# A minibinder against a Pelagibacter glycosyl transferase domain

The target was a glycosyl transferase family 1 domain-containing protein from Candidatus Pelagibacter sp., possibly just one domain of it. Its site comprised an exposed strand, nearby helices and several loops. The starting binder, 67 residues long, laid a strand along the target's strand and a helix against its C-terminal helix.

Target sequence: MLKALNKANHVISNSEFTKKLAMKNGLNEKKIKIIHPGCNYPIKIDNKNIDKAKDLFRNSFPKIITVARLDKRKSHQNILMTIKNLKPRFPNIKYISIGDGDEMQNLRNLKNELGLGNEVLLLNESTELLKVALLEQSDLFLMPSVIYKKSVEGFGISFIEAAAYGTGSIGGVAGGASDAIQDGVSGYLCDGGDLNSIYETIVKFYDNENYKLLGKNAFTFSKNFQWDKIVKKYIKLI

Starting binder: MSDNKIQIIPIIGVNEDTGELKVEEFNNVKSKKELKEILEKLLEAAKKSNEAIEEVKKKYNLKIPIY

Co-folded model of the target and the binder:
Amino acid sequence: MLKALNKANHVISNSEFTKKLAMKNGLNEKKIKIIHPGCNYPIKIDNKNIDKAKDLFRNSFPKIITVARLDKRKSHQNILMTIKNLKPRFPNIKYISIGDGDEMQNLRNLKNELGLGNEVLLLNESTELLKVALLEQSDLFLMPSVIYKKSVEGFGISFIEAAAYGTGSIGGVAGGASDAIQDGVSGYLCDGGDLNSIYETIVKFYDNENYKLLGKNAFTFSKNFQWDKIVKKYIKLI
Amino acid sequence: MSDNKIQIIPIIGVNEDTGELKVEEFNNVKSKKELKEILEKLLEAAKKSNEAIEEVKKKYNLKIPIY
């Protein structure tokens, strides 16, 4: 692999994290150009799905969402524990998770153990239009990923997908999320393995209506990931 | 002819399950000119719709990743 990569005139890395990993493995930095993944969103949402997403969130605040496979790297367990700890501060908090995976039964059990009722909704699936309507209706896309048995978040296109609908994000410091989240501008990076880090970062995200500015900045940032802009970068490189 | 270093631009990512480098390439592309022509078609598709993008990716077996 590495010898073949060193023979190429250019090597495209999908993130700064991947670029650093390649350099650690002996690839010449001067050959590496970063071109991020393209984003398929936003797409138009019909009024029916907007109304359904509004109904699922109701009059809640904060409105928090994750869209991801349910594996341990995504830290859904730490999210649920943090939601419980946030309830005294935010009694109308709502968290919606869309996704399925090996952790589904463990998360249902944990939800029950923590006494979390209607403030947590675990959806194993969704239509595309309802999913993006829920992204649009949310204030925060929360995915504080960790490294778990070498498993790592490579880029996290889901952060850009949420940003395309004006939703800022909190991601984990581990892995490639720093390319998809402008820390302090479109969202924050936190230690996804530390419940206090997640808690304090969510509080900061919502303090003084900061989430509105972060969401606006996220939307602006997301435009850089539209496919026409990404493909142009490939064309200029050739 | 061993034009792969000129005609193929490797795209690297991380295997999210193992944390190791992952390589994807433009398959079935034999020249820099052909790659540029395919990318121009992809650019035009990107101005139209996501469906148009997917049709071009299918036609040319492109592995431009969406993660």
């Amino acid at each position: 692999m590495l010898k073949a990569l060193n023979k190429a005139n250019h090597v495209i890395s999908n993130s700064e994290f991947t670029k650093k990993l390649a350099m650690k493995n002996g690839l010449n930095e001067k050959k590496i150009k970063i071109i991020h993944p393209g984003c398929n969103y936003p797409i138009k949402i019909d009024n029916k799905n907007i109304d359904k997403a509004k109904d699922l969130f109701r009059n809640s605040f904060p409105k928090i969402i994750t869209v991801a496979r349910l594996d341990k790297r995504k830290s859904h367990q730490n999210i649920l524990m943090t939601i419980k700890n946030l309830k005294p501060r935010f009694p109308n908090i709502k968290y919606i998770s869309i996704g399925d995976g090996d952790e589904m039964q463990n998360l249902r059990n944990l939800k029950n153990e923590l006494g979390l009722g209607n403030e947590v909704l675990l959806l194993n699936e969704s239509t595309e239009l309802l999913k993006v309507a829920l992204l649009e209706q949310s204030d925060l896309f929360l995915m504080p990923s960790v490294i778990y048995k070498k498993s790592v978040e490579g880029f996290g296109i889901s952060f850009i997908e949420a940003a395309a609908y004006g939703t800022g994000s909190i991601g984990g410091v581990a892995g490639g999320a720093s390319d998809a989240i402008q820390d302090g501008v479109s969202g924050y990076l936190c230690d996804g393995g530390d419940l206090n880090s997640i808690y304090e970062t969510i509080v900061k995200f919502y303090d003084n209506e900061n989430y509105k500015l972060l969401g606006k900045n996220a939307f602006t940032f997301s435009k850089n990931f539209q496919w026409d802009k990404i493909v142009k970068k490939y064309i200029k490189l050739i | 002819m061993s034009d792969n270093k000129i005609q193929i631009i490797p795209i690297i990512g991380v295997n999210e399950d193992t944390g190791e480098l992952k390589v994807e390439e433009f398959n079935n592309v034999k020249s820099k000119k052909e790659l540029k022509e395919i990318l121009e078609k992809l650019l035009e598709a990107a101005k139209k719709s996501n469906e148009a993008i997917e049709e071009v990716k299918k036609k040319y077996n492109l592995k431009i990743p969406i993660y």

All structures and outcomes here came from computed predictions, not laboratory measurements. Each mutant was compared with the baseline, the best design up to that point.

## The binder's tail and first helix

Y67R was predicted to be tolerated, leaving the baseline unchanged. Binder Tyr67 had only grazed target Asn14, whereas arginine packed against target Ile157 and formed a salt bridge with Glu161. These extra contacts brought no evident benefit.

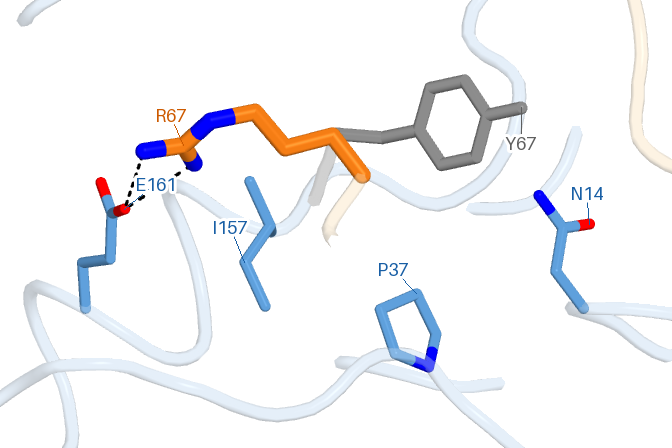
Y67R is shown near target Asn14, Ile157 and Glu161, with the old side chain gray, the new one orange and target residues blue. Here and below, any dashes link polar atoms that lie close in one sampled model; the discussion ignores those that don't recur across predictions.

L43V was predicted to bind more weakly and was dropped. Binder Leu43 had rested on target Asp228, Val231, Lys232 and Ile235. The shorter valine missed Ile235, suggesting that leucine's reach mattered.

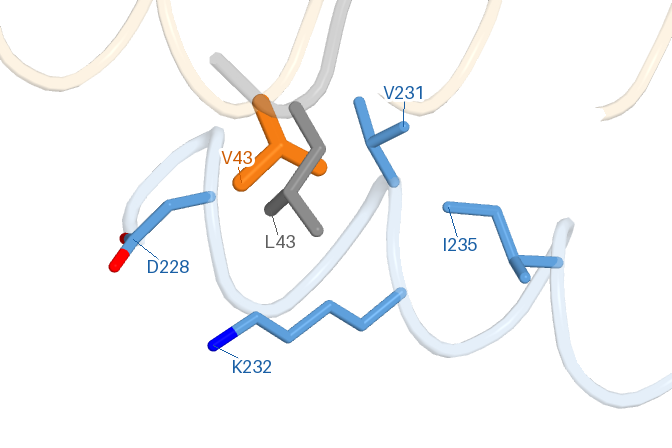
L43V is shown with target Asp228, Val231, Lys232 and Ile235.

## The paired strands and adjoining loop

I12L, D17E and E24Q together were superior by the score and became the baseline. Binder Leu12 kept its backbone hydrogen bonds to target Ile12 and Asn14 but stopped packing against Ser13 and Thr18. Binder Glu17, longer than aspartate, reached a salt bridge with target Arg69, while position 24 had no stable contact before or after. The salt bridge may have helped, but no mutation was tested alone.

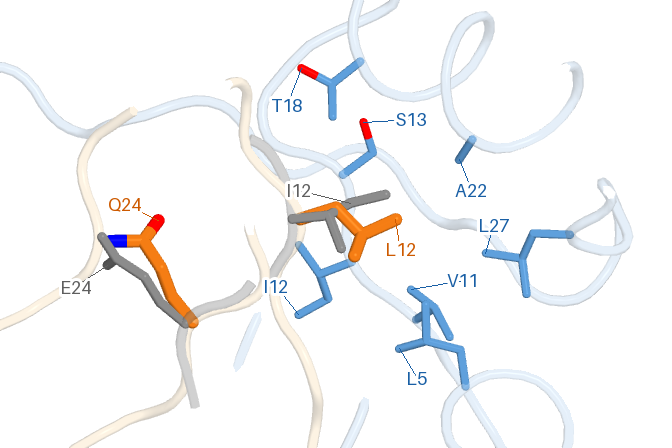
I12L and E24Q are shown with target Leu5, Val11, Ile12, Ala22 and Leu27.

The combination of E16K, V23F and I66V was predicted to bind far worse. Binder Glu16 had made a salt bridge with target Arg73 and hydrogen bonds to Ser151, Val152 and Gly154; lysine held none of them. Binder Phe23 lost valine's packing on target Met1 and Leu5, and binder Val66 only brushed target Trp227. Reversing the charge beside an arginine was a plausible cause, though not an isolated one.

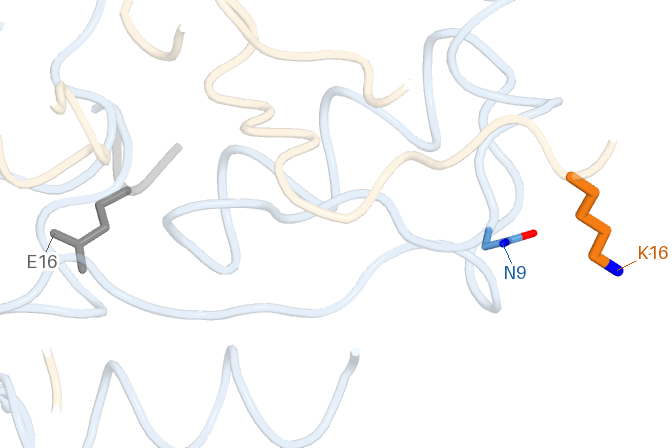
E16K is shown with target Asn9, the old binder laid onto the new pose.

P10Y was predicted to bind more tightly and was carried forward. Like proline, binder Tyr10 touched target Leu5 and Ala8, but it traded Val11 for Ala4. Both it and binder Ile8 gained backbone hydrogen bonds to target His10. Proline lacks a backbone NH, so replacing it probably let the strand pairing extend.

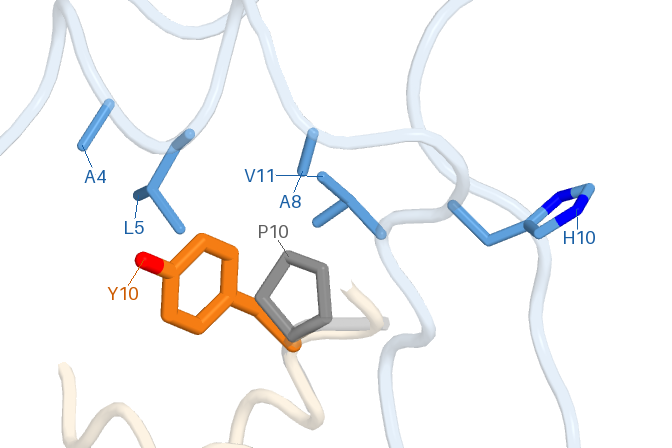
P10Y is shown with target Ala4, Leu5, Ala8 and His10.

A mutant carrying Q7K, Y10F and L39I was far inferior by the score. Binder Phe10 kept tyrosine's contacts, and position 7 remained marginal. Binder Ile39 lost leucine's contact with target Ile238, and binder Glu17 lost its bridge to target Arg69. These modest differences did not clearly explain so large a decline.

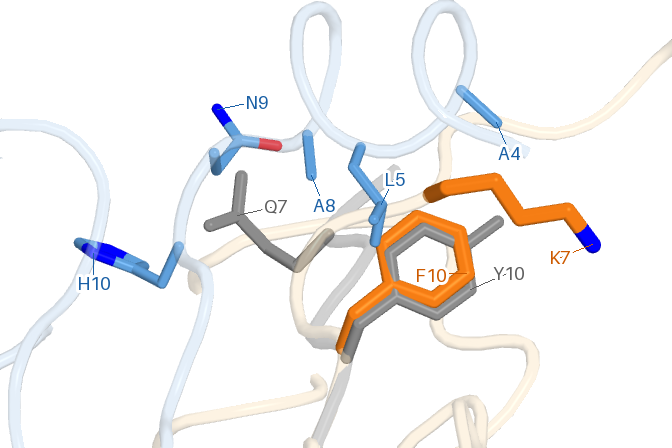
Y10F and Q7K are shown with target Ala4, Leu5, Ala8, Asn9 and His10.

Y10Q with L21M and A46M was predicted to be damaging. The pose shifted, and binder Gln10 gave up tyrosine's packing and strand pairing for a hydrogen bond to target Tyr234. Binder Met21 exchanged target Leu21 for Asn25, while binder Met46 added target Val231. The disrupted pairing may have outweighed the new contacts.

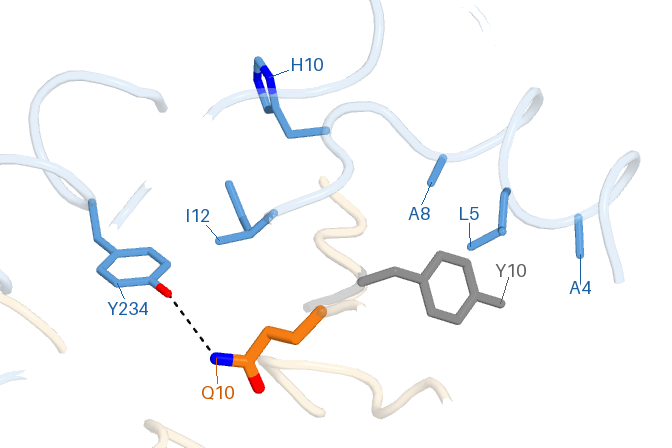
Y10Q is shown with target Leu5, Ala8, His10, Ile12 and Tyr234.

## The helical face and surrounding loops

I8H, L43F and A46L were jointly predicted to bind much more weakly. In a shifted pose, binder His8 stayed paired with target His10 but not Asn9. Binder Phe43 left leucine's helical patch for target Asn14, Pro37 and Trp227, and binder Leu46 lost alanine's contacts with target Trp227 and Asp228. Two larger side chains may not have fitted between the helices.

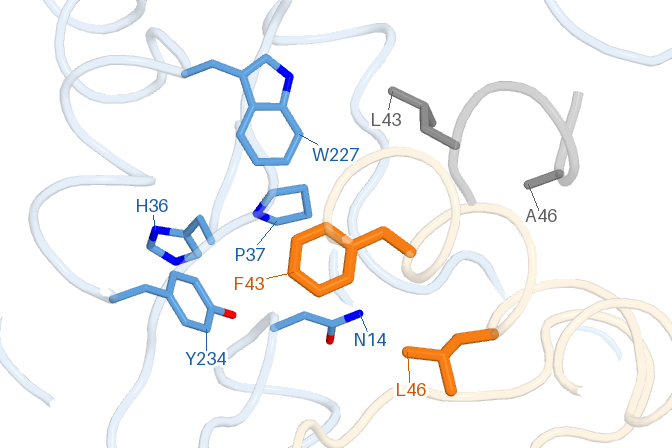
L43F and A46L are shown with target Asn14, Pro37 and Trp227, the old binder laid onto the new pose.

For E16L, T18E and L43W, the prediction was much worse binding. The pose moved again. Binder Leu16, unable to form a salt bridge, lost glutamate's whole polar network and lay against target Leu21. Binder Trp43 packed only on target Trp227, and position 18 stayed peripheral. Either the missing acid or the added bulk could have been responsible.

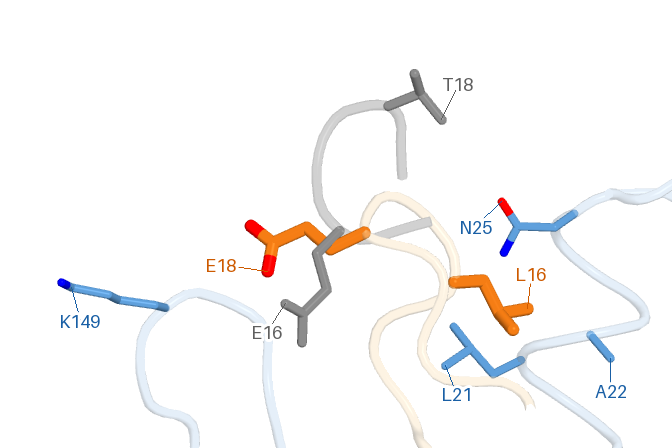
E16L and T18E are shown with target Leu21, Ala22, Asn25 and Lys149, the old binder laid onto the new pose.

G13S, I64F and Y67N were predicted to be advantageous and gave the next baseline. Binder Phe64 touched target Tyr234 as well as Trp227, which isoleucine had already reached. Binder Asn67 replaced tyrosine's packing on target Pro37 and Ile157 with a hydrogen bond to Asn14. Binder Ser13, like glycine, made little contact. Aromatic packing and the new hydrogen bond were both plausible contributors.

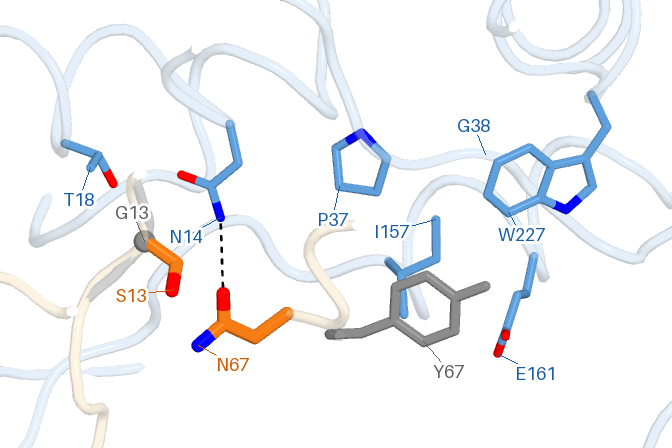
Y67N and G13S are shown with target Asn14, Thr18, Pro37 and Ile157.

Combining K36L, L39W and L43F was predicted to be severely damaging. Binder Leu36 and Trp39 retained their predecessors' partners on the target helix, but binder Phe43 lost target Lys232. Binder Ile11 and Phe26 also lost contact with target Tyr234, hinting that the larger rings pried neighboring surfaces apart.

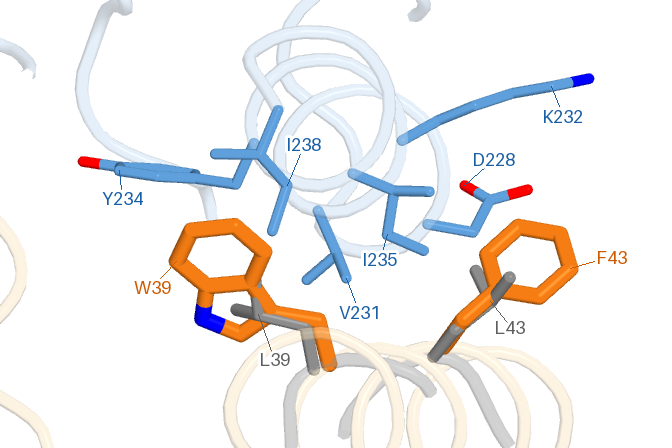
L39W and L43F are shown with target Asp228, Lys232, Tyr234, Ile235 and Ile238.

## The first strand and its neighbors

Y10M, F26L and K36R scored about level with the baseline, which was retained. Binder Met10 preserved the strand pairing and the packing on target Leu5 and Ala8, so an aromatic ring appeared dispensable there. Binder Leu26 still touched target Tyr234, while binder Arg36 had less contact with target Ile238 than lysine had.

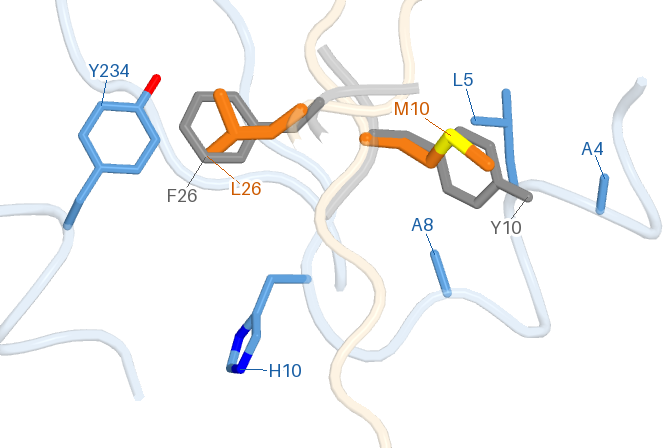
Y10M and F26L are shown with target Leu5, Ala8, His10 and Tyr234.

I11T paired with I66D was predicted to bind better and became the baseline. Binder Thr11 largely gave up isoleucine's packing on target Ile12 and Tyr234. Binder Asp66 made a backbone hydrogen bond to target Asn14, where isoleucine had by then had no stable contact, and binder Ile8 added contacts with target Ala8 and Asn9. Better seating of the tail and strand may have offset the lost packing.

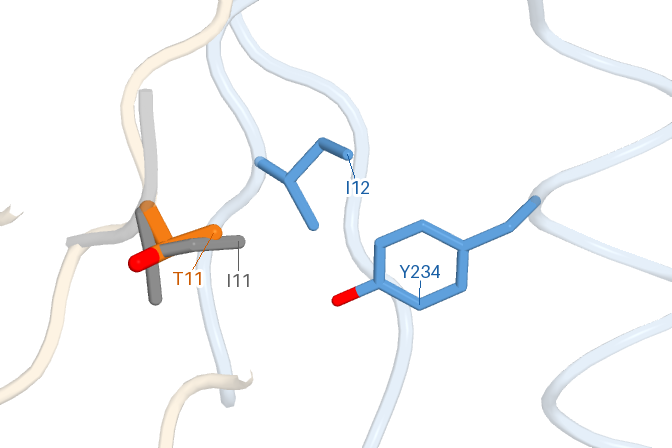
I11T is shown with target Ile12 and Tyr234.

With I8N, I9V and Y10H, binding was predicted to be far weaker. Binder Asn8 kept isoleucine's contacts, but binder Val9 lost target Ile12 and Ile238, and binder His10 lost target Ala4. Binder Asp66 also lost its bond to target Asn14. The strands stayed paired, suggesting that backbone bonds needed support from nonpolar packing.

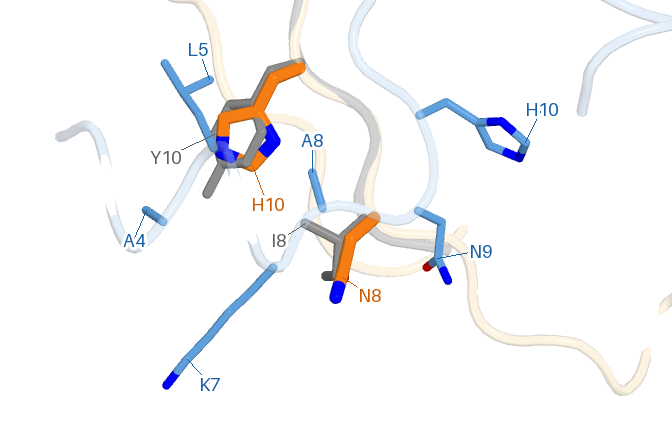
Y10H and I8N are shown with target Ala4, Leu5, Ala8, Asn9 and His10.

T11R plus L12E proved far inferior by the score, and was rejected. The pose shifted, bringing the backbone of binder Arg11 to target Gly154. Binder Glu12 lost leucine's packing on target Val11, Ile12 and Ser13, along with its strand pairing. Charged side chains probably suited this largely nonpolar stretch poorly.

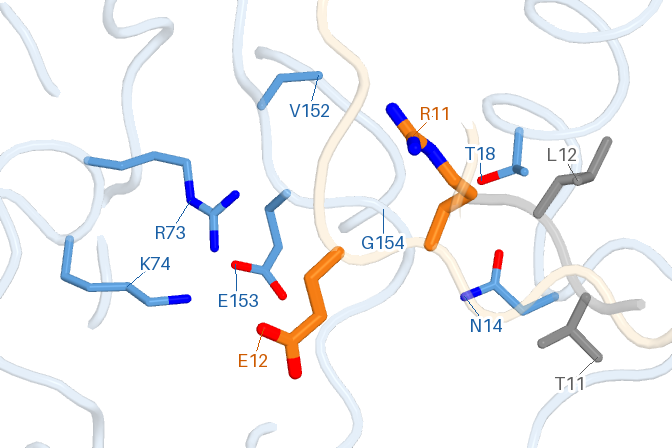
L12E and T11R are shown with target Asn14, Arg73, Val152 and Gly154, the old binder laid onto the new pose.

## The overall best design

The best design carried P10Y, I11T, I12L, G13S, D17E, E24Q, I64F, I66D and Y67N. It was predicted to bind far better than the start, with a confidently modelled interface.

Final binder: MSDNKIQIIYTLSVNEETGELKVQEFNNVKSKKELKEILEKLLEAAKKSNEAIEEVKKKYNLKFPDN

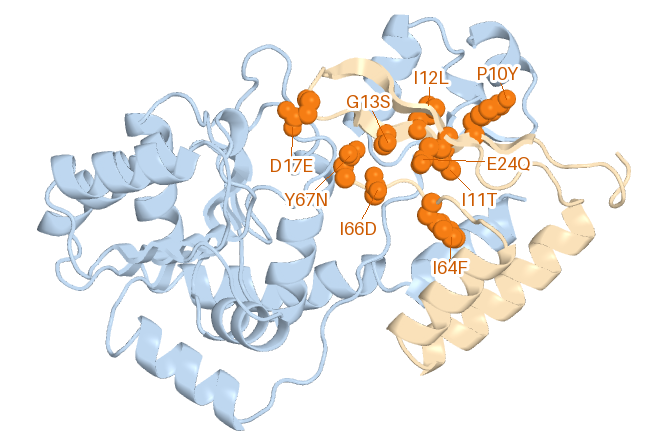
The final complex is shown with the target pale blue, the binder pale orange and side chains differing from the start as orange spheres.

## What this target wants from a binder

The predictions favored a binder strand paired with target Asn9 through Asn14, with isoleucine at binder position 9, leucine at 12, and tyrosine or methionine at 10 covering target Leu5 and Ala8. They favored acids at binder positions 16 and 17 near target Arg73, with Glu16 also bonding to the loop from Ser151 to Gly154.

Against the target's C-terminal helix, the favored binder residues were Leu39, Leu43 and a small Ala46, with Phe64 on target Trp227 and Tyr234. Binder Asp66 and Asn67 provided hydrogen bonds to target Asn14.

The clearest things to avoid, each tested singly, were proline at binder position 10 and valine at 43. Evidence from combined mutations also argued against large rings at 39 or 43, losing the acid at 16, and charges at 11 and 12.